Client: The target is a DUF2789 domain-containing protein, possibly just one domain of it: MHIENHSITSLFEQLGIGDSEEDINRFINRFAPIPSAVELHEAHCWNQSQAAFLKQAKEEDADWAEVVDQLNVMLRQA

The starting nanobody is: EVQLLESGGGEVQPGGSLRLSCAASGFTISKSNMHWYRQAPGKQREWVSTIFKTGYTTYASSVKGRFTISRDNAKNTLYLQMSSLRAEDTAVYYCAKPEGPFMSPDAELYWGQGTLVTVKP

Computed backbone of the complex, before any changes:
Amino acid sequence: MHIENHSITSLFEQLGIGDSEEDINRFINRFAPIPSAVELHEAHCWNQSQAAFLKQAKEEDADWAEVVDQLNVMLRQA
Amino acid sequence: EVQLLESGGGEVQPGGSLRLSCAASGFTISKSNMHWYRQAPGKQREWVSTIFKTGYTTYASSVKGRFTISRDNAKNTLYLQMSSLRAEDTAVYYCAKPEGPFMSPDAELYWGQGTLVTVKP
């Protein structure tokens, strides 16, 4: 039985955003960069449920935390 | 057509419990993130809880530990189990789903008509 792998694509699907390469790039381009003083889950690009997920996943779920860190890097890049 | 029909609201004493249901039609509930919102008299609608299509759940801090979101995919129905109810939980409760892919916080939701929960003072 395969263990489900978490990835940027599956994170975007989880958040309810389009998860194609084009959709992911469009989202990142629209909202990057987030200010260095702002935590990822506090960024203005999320609704409240997404923010709660990102905070909870980062703090409590080792499998998602790595992918959330990857998203954080992507959204801070200029 | 997407339809969301809430039920299970009523009057309850403080500390009491209620279970809300949201019967969904026109889409498969397990393929969508599903939300509960509430609106107290004279207030803006506020987010309460989400169950993600993967089954992951999240809660507003005001209800965490007291409310449990769940779903029955075979019945295409979303639930909110409420316990330890307080007067400030008095509101019309709505279930909601995204209209399409989320692209901004302003993204539109499909809404049910709501079910009233009254916690007596």

Where do they meet?

Consultant: Mainly on the target's helices and adjoining loops. The nanobody's CDR2 lies against target Gln14 and the helix bearing Ser49, Ala52, Phe53 and Gln56, which framework Trp47 also touches. CDR3 reaches target Gly16, Ile17, Arg30 and the loop from Cys45 to Asn47. Residues are numbered sequentially along each chain, without an antibody scheme. All the structures and outcomes we discuss are computed, and none is measured.

Client: The nanobody's Phe52 rests against target Gln14 and Phe53, and its Thr54 hydrogen-bonds to that glutamine. What about asparagine in place of Phe52, with tyrosine in place of Thr54?

Consultant: That design ranks lower, with no reliable bound structure. Lost aromatic packing may contribute, but either mutation could be responsible. The starting sequence remains our working design.

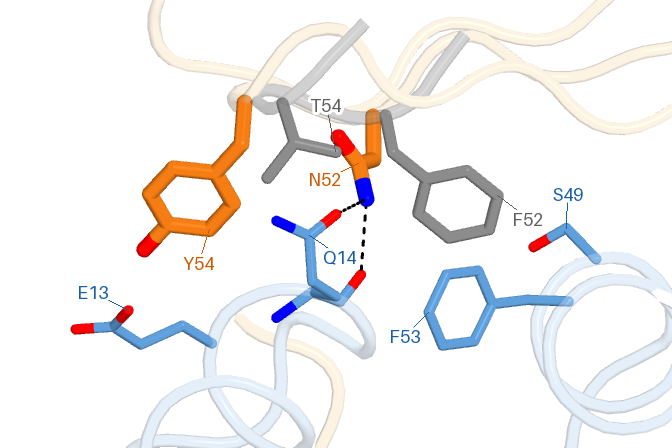
Asparagine in place of Phe52 and tyrosine in place of Thr54, with old side chains gray, new ones orange, and target Glu13, Gln14, Ser49 and Phe53 blue. In every panel, a dashed line is a polar contact in that particular model; the text follows the consensus of the predictions, so the two can differ.

Client: And just glutamine in place of Phe52, against the same target residues?

Consultant: The calculation disfavors it and cannot place the nanobody with confidence. A flexible polar amide is probably a poor substitute for a ring beside target Phe53.

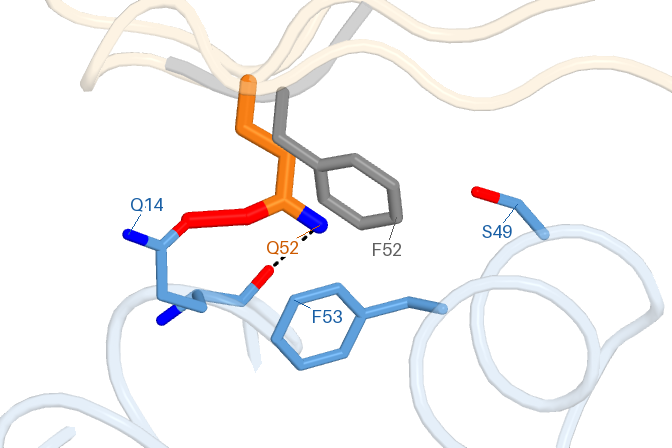
Glutamine in place of Phe52, with target Gln14, Ser49 and Phe53.

Client: In CDR3, Pro105 touches target Cys45. How does glycine in place of Pro105 fare?

Consultant: It is predicted to bind worse, and its position on the target is uncertain. Glycine leaves no side chain to cover that spot and may also loosen the loop.

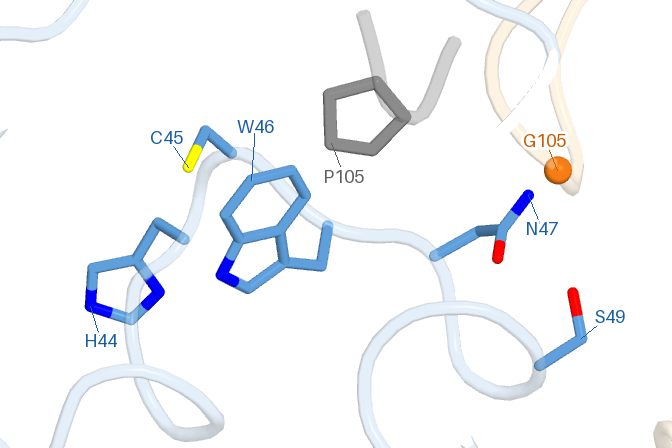
Glycine in place of Pro105, overlaid on the earlier pose, with target His44, Cys45 and Trp46.

Client: Asn33 in CDR1 hydrogen-bonds to the backbone of target Gln14. What about tyrosine in place of Asn33?

Consultant: It ranks about level, so asparagine stays. Tyrosine keeps that bond and adds one to the backbone of target Gly16, but the nanobody's Lys53 and Tyr56 lose some packing. The gains and losses may cancel.

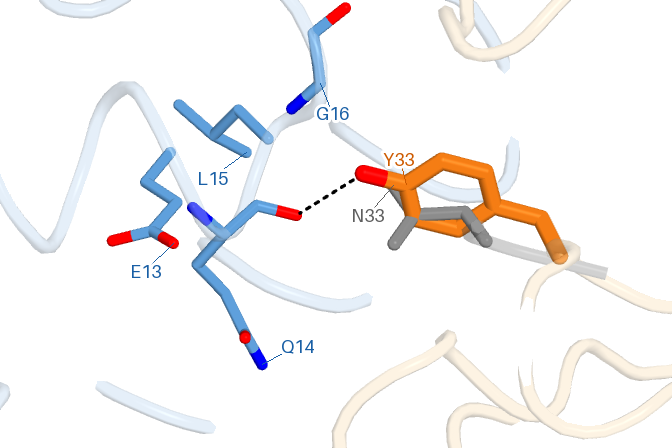
Tyrosine in place of Asn33, with target Gln14, Leu15 and Gly16.

Client: Ala107 in CDR3 makes no consistent contact. What does glutamate in place of Ala107 do?

Consultant: This design ranks higher and becomes the working design. Glutamate hydrogen-bonds to target Asn47, and the nanobody's Thr54 and Phe102 gain packing. The longer side chain likely helps by reaching a polar partner that alanine cannot use.

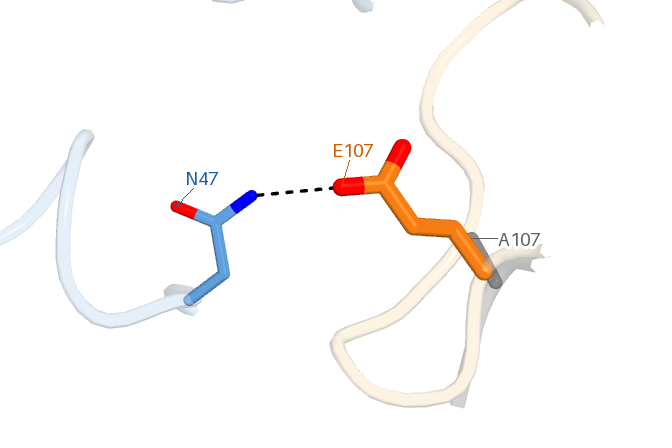
Glutamate in place of Ala107, with target Asn47.

Client: Thr58 in CDR2 sits against target Ala52 and Phe53. How about phenylalanine in place of Thr58?

Consultant: It ranks far lower, and no convincing complex emerges. The space against the helix is probably too shallow for a ring.

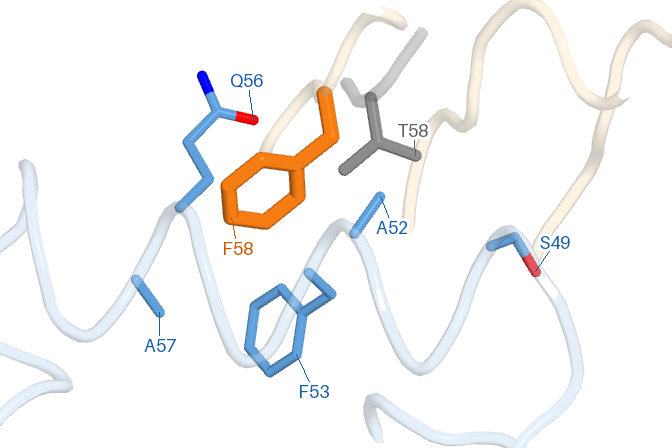
Phenylalanine in place of Thr58, with target Ala52, Phe53 and Gln56.

Client: Ser104 in CDR3 only grazes target Arg30 and Phe31. What happens with threonine in place of Ser104?

Consultant: The ranking hardly moves, and serine is retained. Threonine just brushes target Asn47, while neighboring CDR3 contacts rearrange. Neither side chain seems to contribute much directly.

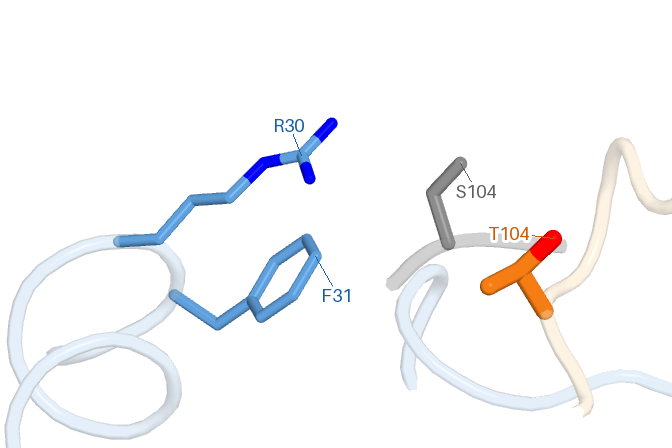
Threonine in place of Ser104, with target Arg30 and Phe31.

Client: The nanobody's Phe52 now contacts target Gln14, Ser49 and Phe53. Suppose we have aspartate in place of Phe52, plus valine in place of the lightly engaged Ser104?

Consultant: The pair is strongly disfavored, with no dependable structure to inspect. Burying a charge where a ring sat could be costly, though valine's share is unknown.

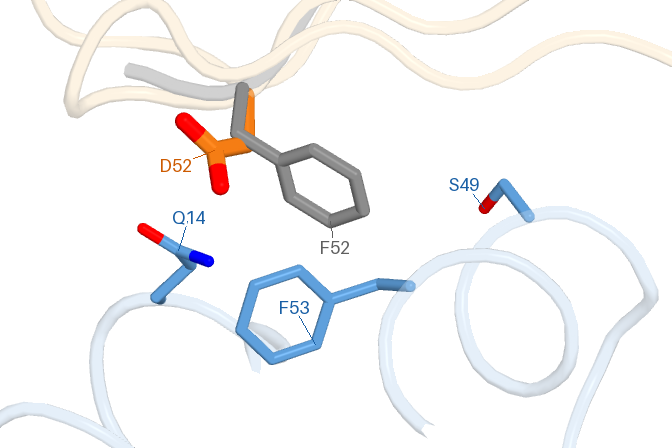
Aspartate in place of Phe52, overlaid on the earlier pose, with target Gln14, Ser49 and Phe53.

Client: Met103 in CDR3 hydrogen-bonds through its backbone to target Arg30. What about glutamine in place of Met103?

Consultant: Predicted binding is essentially unchanged, so methionine stays. Glutamine makes the same backbone bond, which suggests the side chain matters little in this arrangement of the loop.

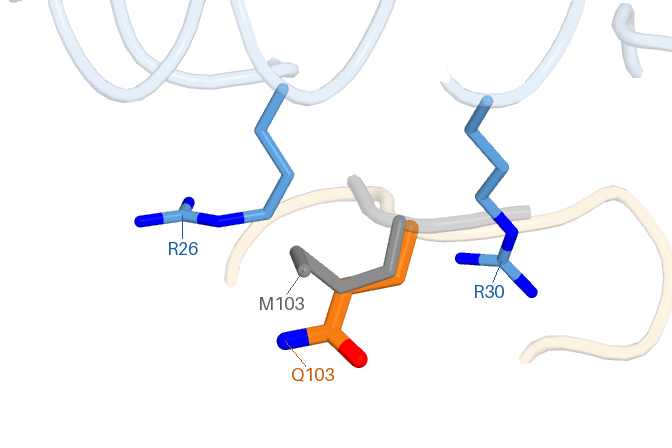
Glutamine in place of Met103, with target Arg26 and Arg30.

Client: Its neighbor Phe102 shares a backbone hydrogen bond with target Gly16 and also contacts target Ile17, Phe27, Trp46, Asn47 and Gln50. How does serine in place of Phe102 fare, with phenylalanine in place of Met103?

Consultant: Together they rank lower. Ser102 makes only glancing contacts, while the new Phe103 leans on target Ile17 and Phe27. A ring one position along apparently does not make up for what is lost, although this design cannot separate the two effects.

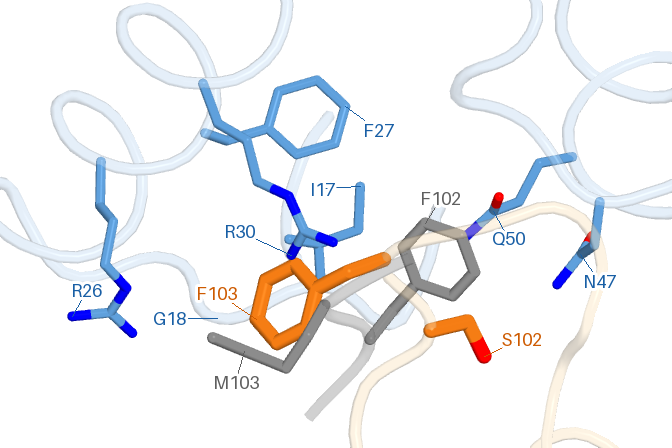
Serine in place of Phe102 and phenylalanine in place of Met103, with target Ile17, Phe27, Arg30 and Gln50.

Client: Thr50 in CDR2 lies against target Ser49. And leucine in place of Thr50?

Consultant: That is predicted to bind much worse, and the binding mode is unresolved. Leucine is larger and wholly nonpolar, so it may crowd the target's small polar serine.

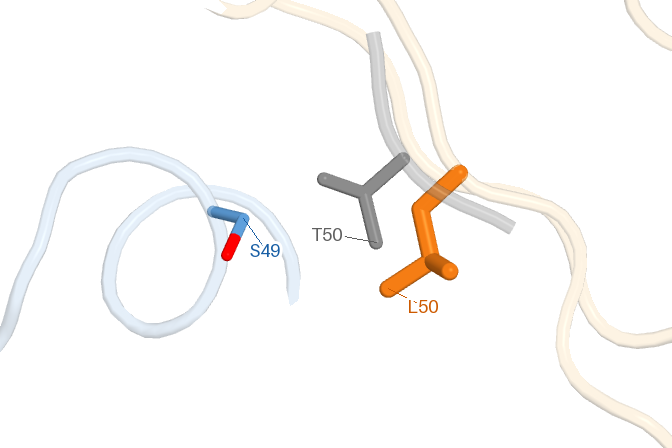
Leucine in place of Thr50, with target Ser49.

Client: What about tyrosine in place of Thr58, which touches target Ala52 and Phe53, together with glutamine in place of Met103, whose backbone bonds to target Arg30?

Consultant: The design ranks far lower and has no trustworthy pose. Since the glutamine alone is neutral in this working design, tyrosine is the likely cause, presumably too bulky here, like phenylalanine.

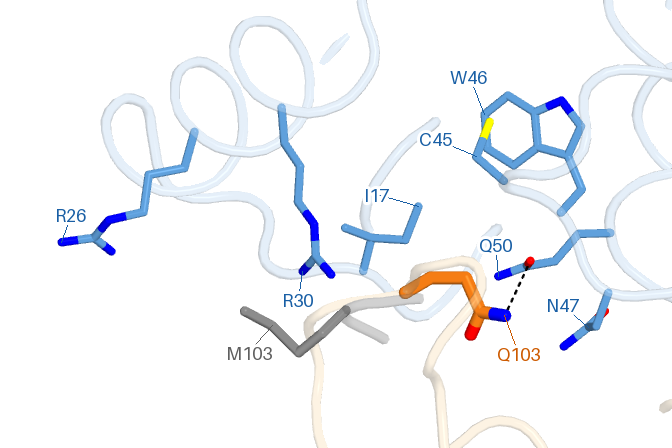
Glutamine in place of Met103, with target residues including Ile17, Arg26 and Arg30.

Client: How about serine in place of Phe102 alone, where the ring lies among target Ile17, Phe27 and Trp46?

Consultant: The calculation disfavors it. Serine keeps the backbone bond to target Gly16 and adds one to target Gln50, but the ring's packing disappears, and the nanobody's Tyr56 and Met103 lose hydrogen bonds. Backbone bonding seems insufficient without a large side chain covering this patch.

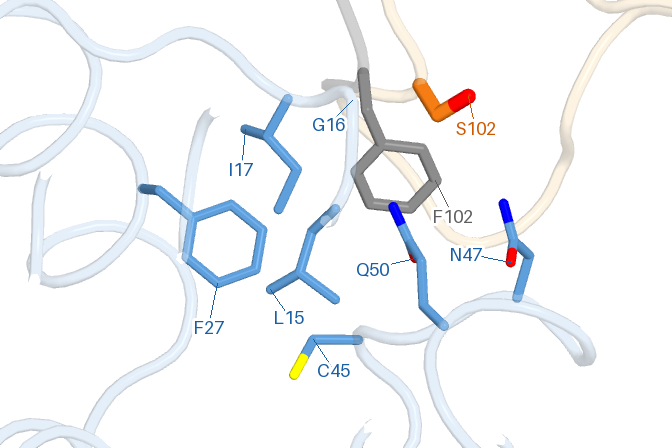
Serine in place of Phe102, with target Gly16, Ile17, Phe27 and Gln50.

Client: Take tyrosine in place of Phe102 on that same patch, with tryptophan in place of Pro105, which now touches target Cys45 and Trp46. What follows?

Consultant: The pair is predicted to bind better, and both join Glu107 in the working design. Tyr102 lies along target Gly16, Ile17 and Gly18, while Trp105 covers target Phe31 as well as Cys45 and Trp46. The backbone of the nanobody's Met103 leaves target Arg30 and bonds to target Gly16 and Gln50. Broader aromatic packing and a reseated loop could explain the gain, but neither mutation can be credited alone.

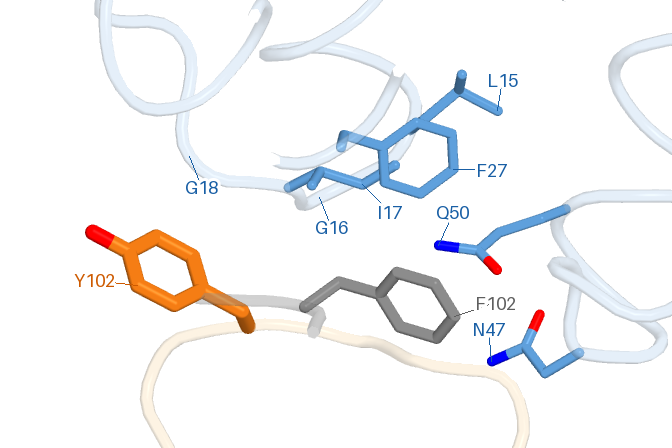
Tyrosine in place of Phe102, with target Gly16, Ile17 and Gly18.

Client: His35 in CDR1 skims target Ser49, and Phe52 in CDR2 now meets target Leu15, Ser49 and Phe53. What about tryptophan in place of His35 and tyrosine in place of Phe52?

Consultant: The calculation strongly disfavors them and gives no clear placement. Both enlarge side chains near target Ser49, so crowding by either or both is plausible.

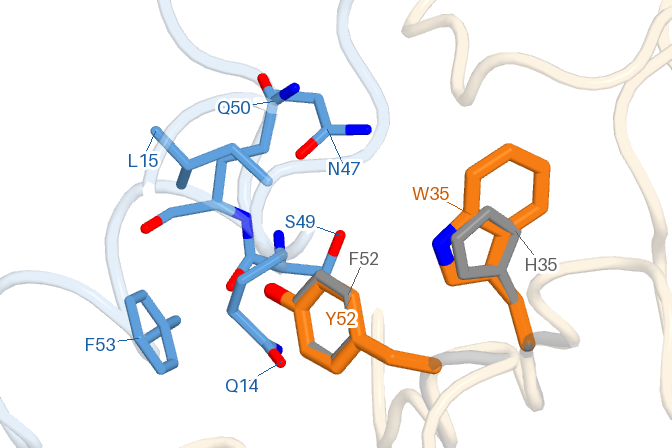
Tryptophan in place of His35 and tyrosine in place of Phe52, overlaid on the earlier pose, with target Leu15, Ser49 and Phe53.

Client: And arginine in place of Tyr102, which rests on target Gly16, Ile17 and Gly18?

Consultant: It ranks far lower. Arginine scarcely reaches the two glycines, and the nanobody's Trp105 trades target Trp46 for Arg30. A flat ring probably suits this glycine-rich loop better than a flexible, charged chain does.

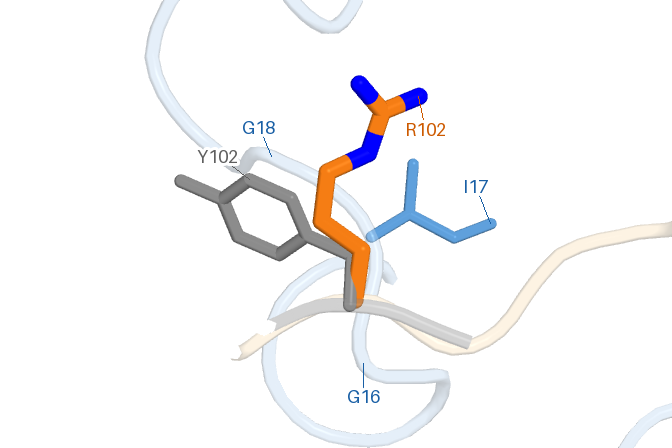
Arginine in place of Tyr102, with target Gly16, Ile17 and Gly18.

Client: The nanobody's Thr58 still touches target Ala52 and Phe53. How does valine in place of Thr58 fare?

Consultant: The calculation favors it, and it enters the working design. Valine keeps both contacts and adds target Ser49. It has threonine's branched shape with a methyl for the hydroxyl, which likely suits this largely nonpolar spot without crowding it.

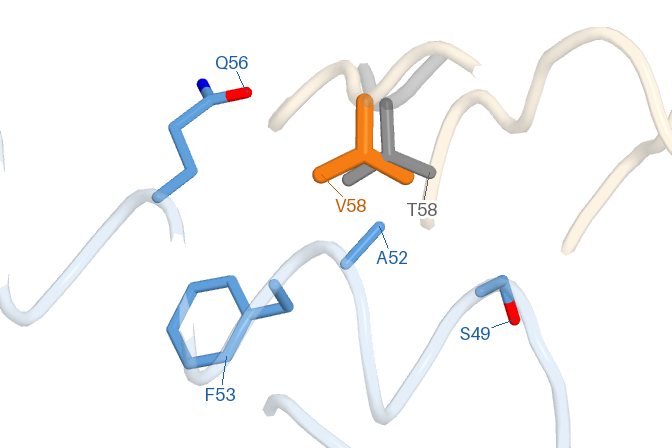
Valine in place of Thr58, with target Ser49, Ala52 and Phe53.

Client: The nanobody's Met103 now bonds through its backbone to target Gly16 and Gln50, and packs against the latter. What does glutamine in place of Met103 do here?

Consultant: Here it ranks lower. The bond to target Gly16 survives, but the contacts with target Gln50 go, and the nanobody's Tyr102 loses some packing. Methionine appears to matter more in the rearranged loop, so a mutation that is neutral in one design can carry a cost in another.

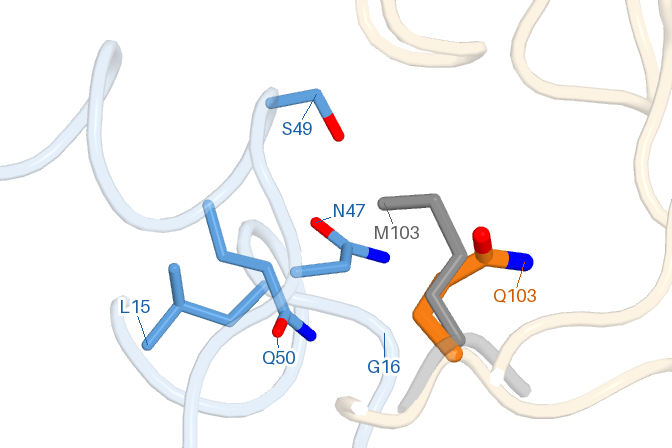
Glutamine in place of Met103, with target Gly16, Asn47 and Gln50.

Client: Tyr56 in CDR2 leans on target Phe53. What about phenylalanine in place of Tyr56?

Consultant: It is predicted to bind worse, so tyrosine stays. Phenylalanine keeps that contact and adds target Ala57, while the backbone of the nanobody's Tyr59 gains a bond to target Gln56. These contacts don't explain the drop.

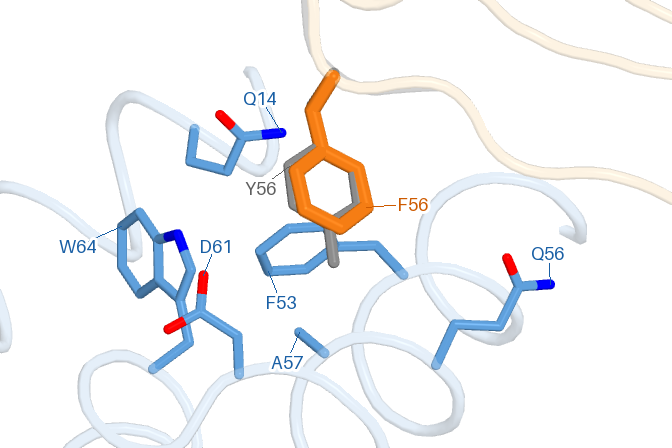
Phenylalanine in place of Tyr56, with target Phe53, Gln56 and Ala57.

Client: Which design comes out best overall?

Consultant: The one carrying Val58, Tyr102, Trp105 and Glu107. It ranks far higher than the start, and its interface is predicted with confidence. Its sequence is: EVQLLESGGGEVQPGGSLRLSCAASGFTISKSNMHWYRQAPGKQREWVSTIFKTGYTVYASSVKGRFTISRDNAKNTLYLQMSSLRAEDTAVYYCAKPEGPYMSWDEELYWGQGTLVTVKP

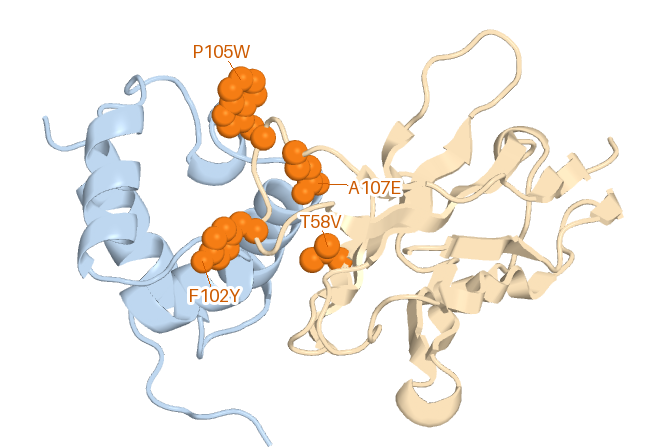
The final complex, with the target pale blue, the nanobody pale orange and the side chains that differ from the start as orange spheres.

Client: So what does this target want from a binder?

Consultant: Against the target helix from Gln48 to Gln56, the predictions favor a close fit: compact threonine at nanobody position 50, small nonpolar valine at 58, phenylalanine at 52 and tyrosine at 56. Framework Trp47 packs alongside. The nanobody's Thr54 and the backbone of its Thr57 hydrogen-bond to target Gln14 and Gln56 respectively, and its Lys64 forms a salt bridge with target Glu60.

In CDR3, they favor an aromatic pair, with Tyr102 along the target's Gly16 to Gly18 loop and Trp105 over target Phe31, Cys45 and Trp46. With that pair in place, methionine is preferred to glutamine at 103, against target Gln50. Glutamate at 107 supplies a hydrogen-bond partner for target Asn47.

The predictions argue against rings at nanobody position 58, leucine at 50, a polar replacement for the ring at 52, serine or arginine at 102, and glycine at 105. Extra contacts alone are no guarantee of a higher ranking, and a mutation needs judging afresh whenever its loop rearranges.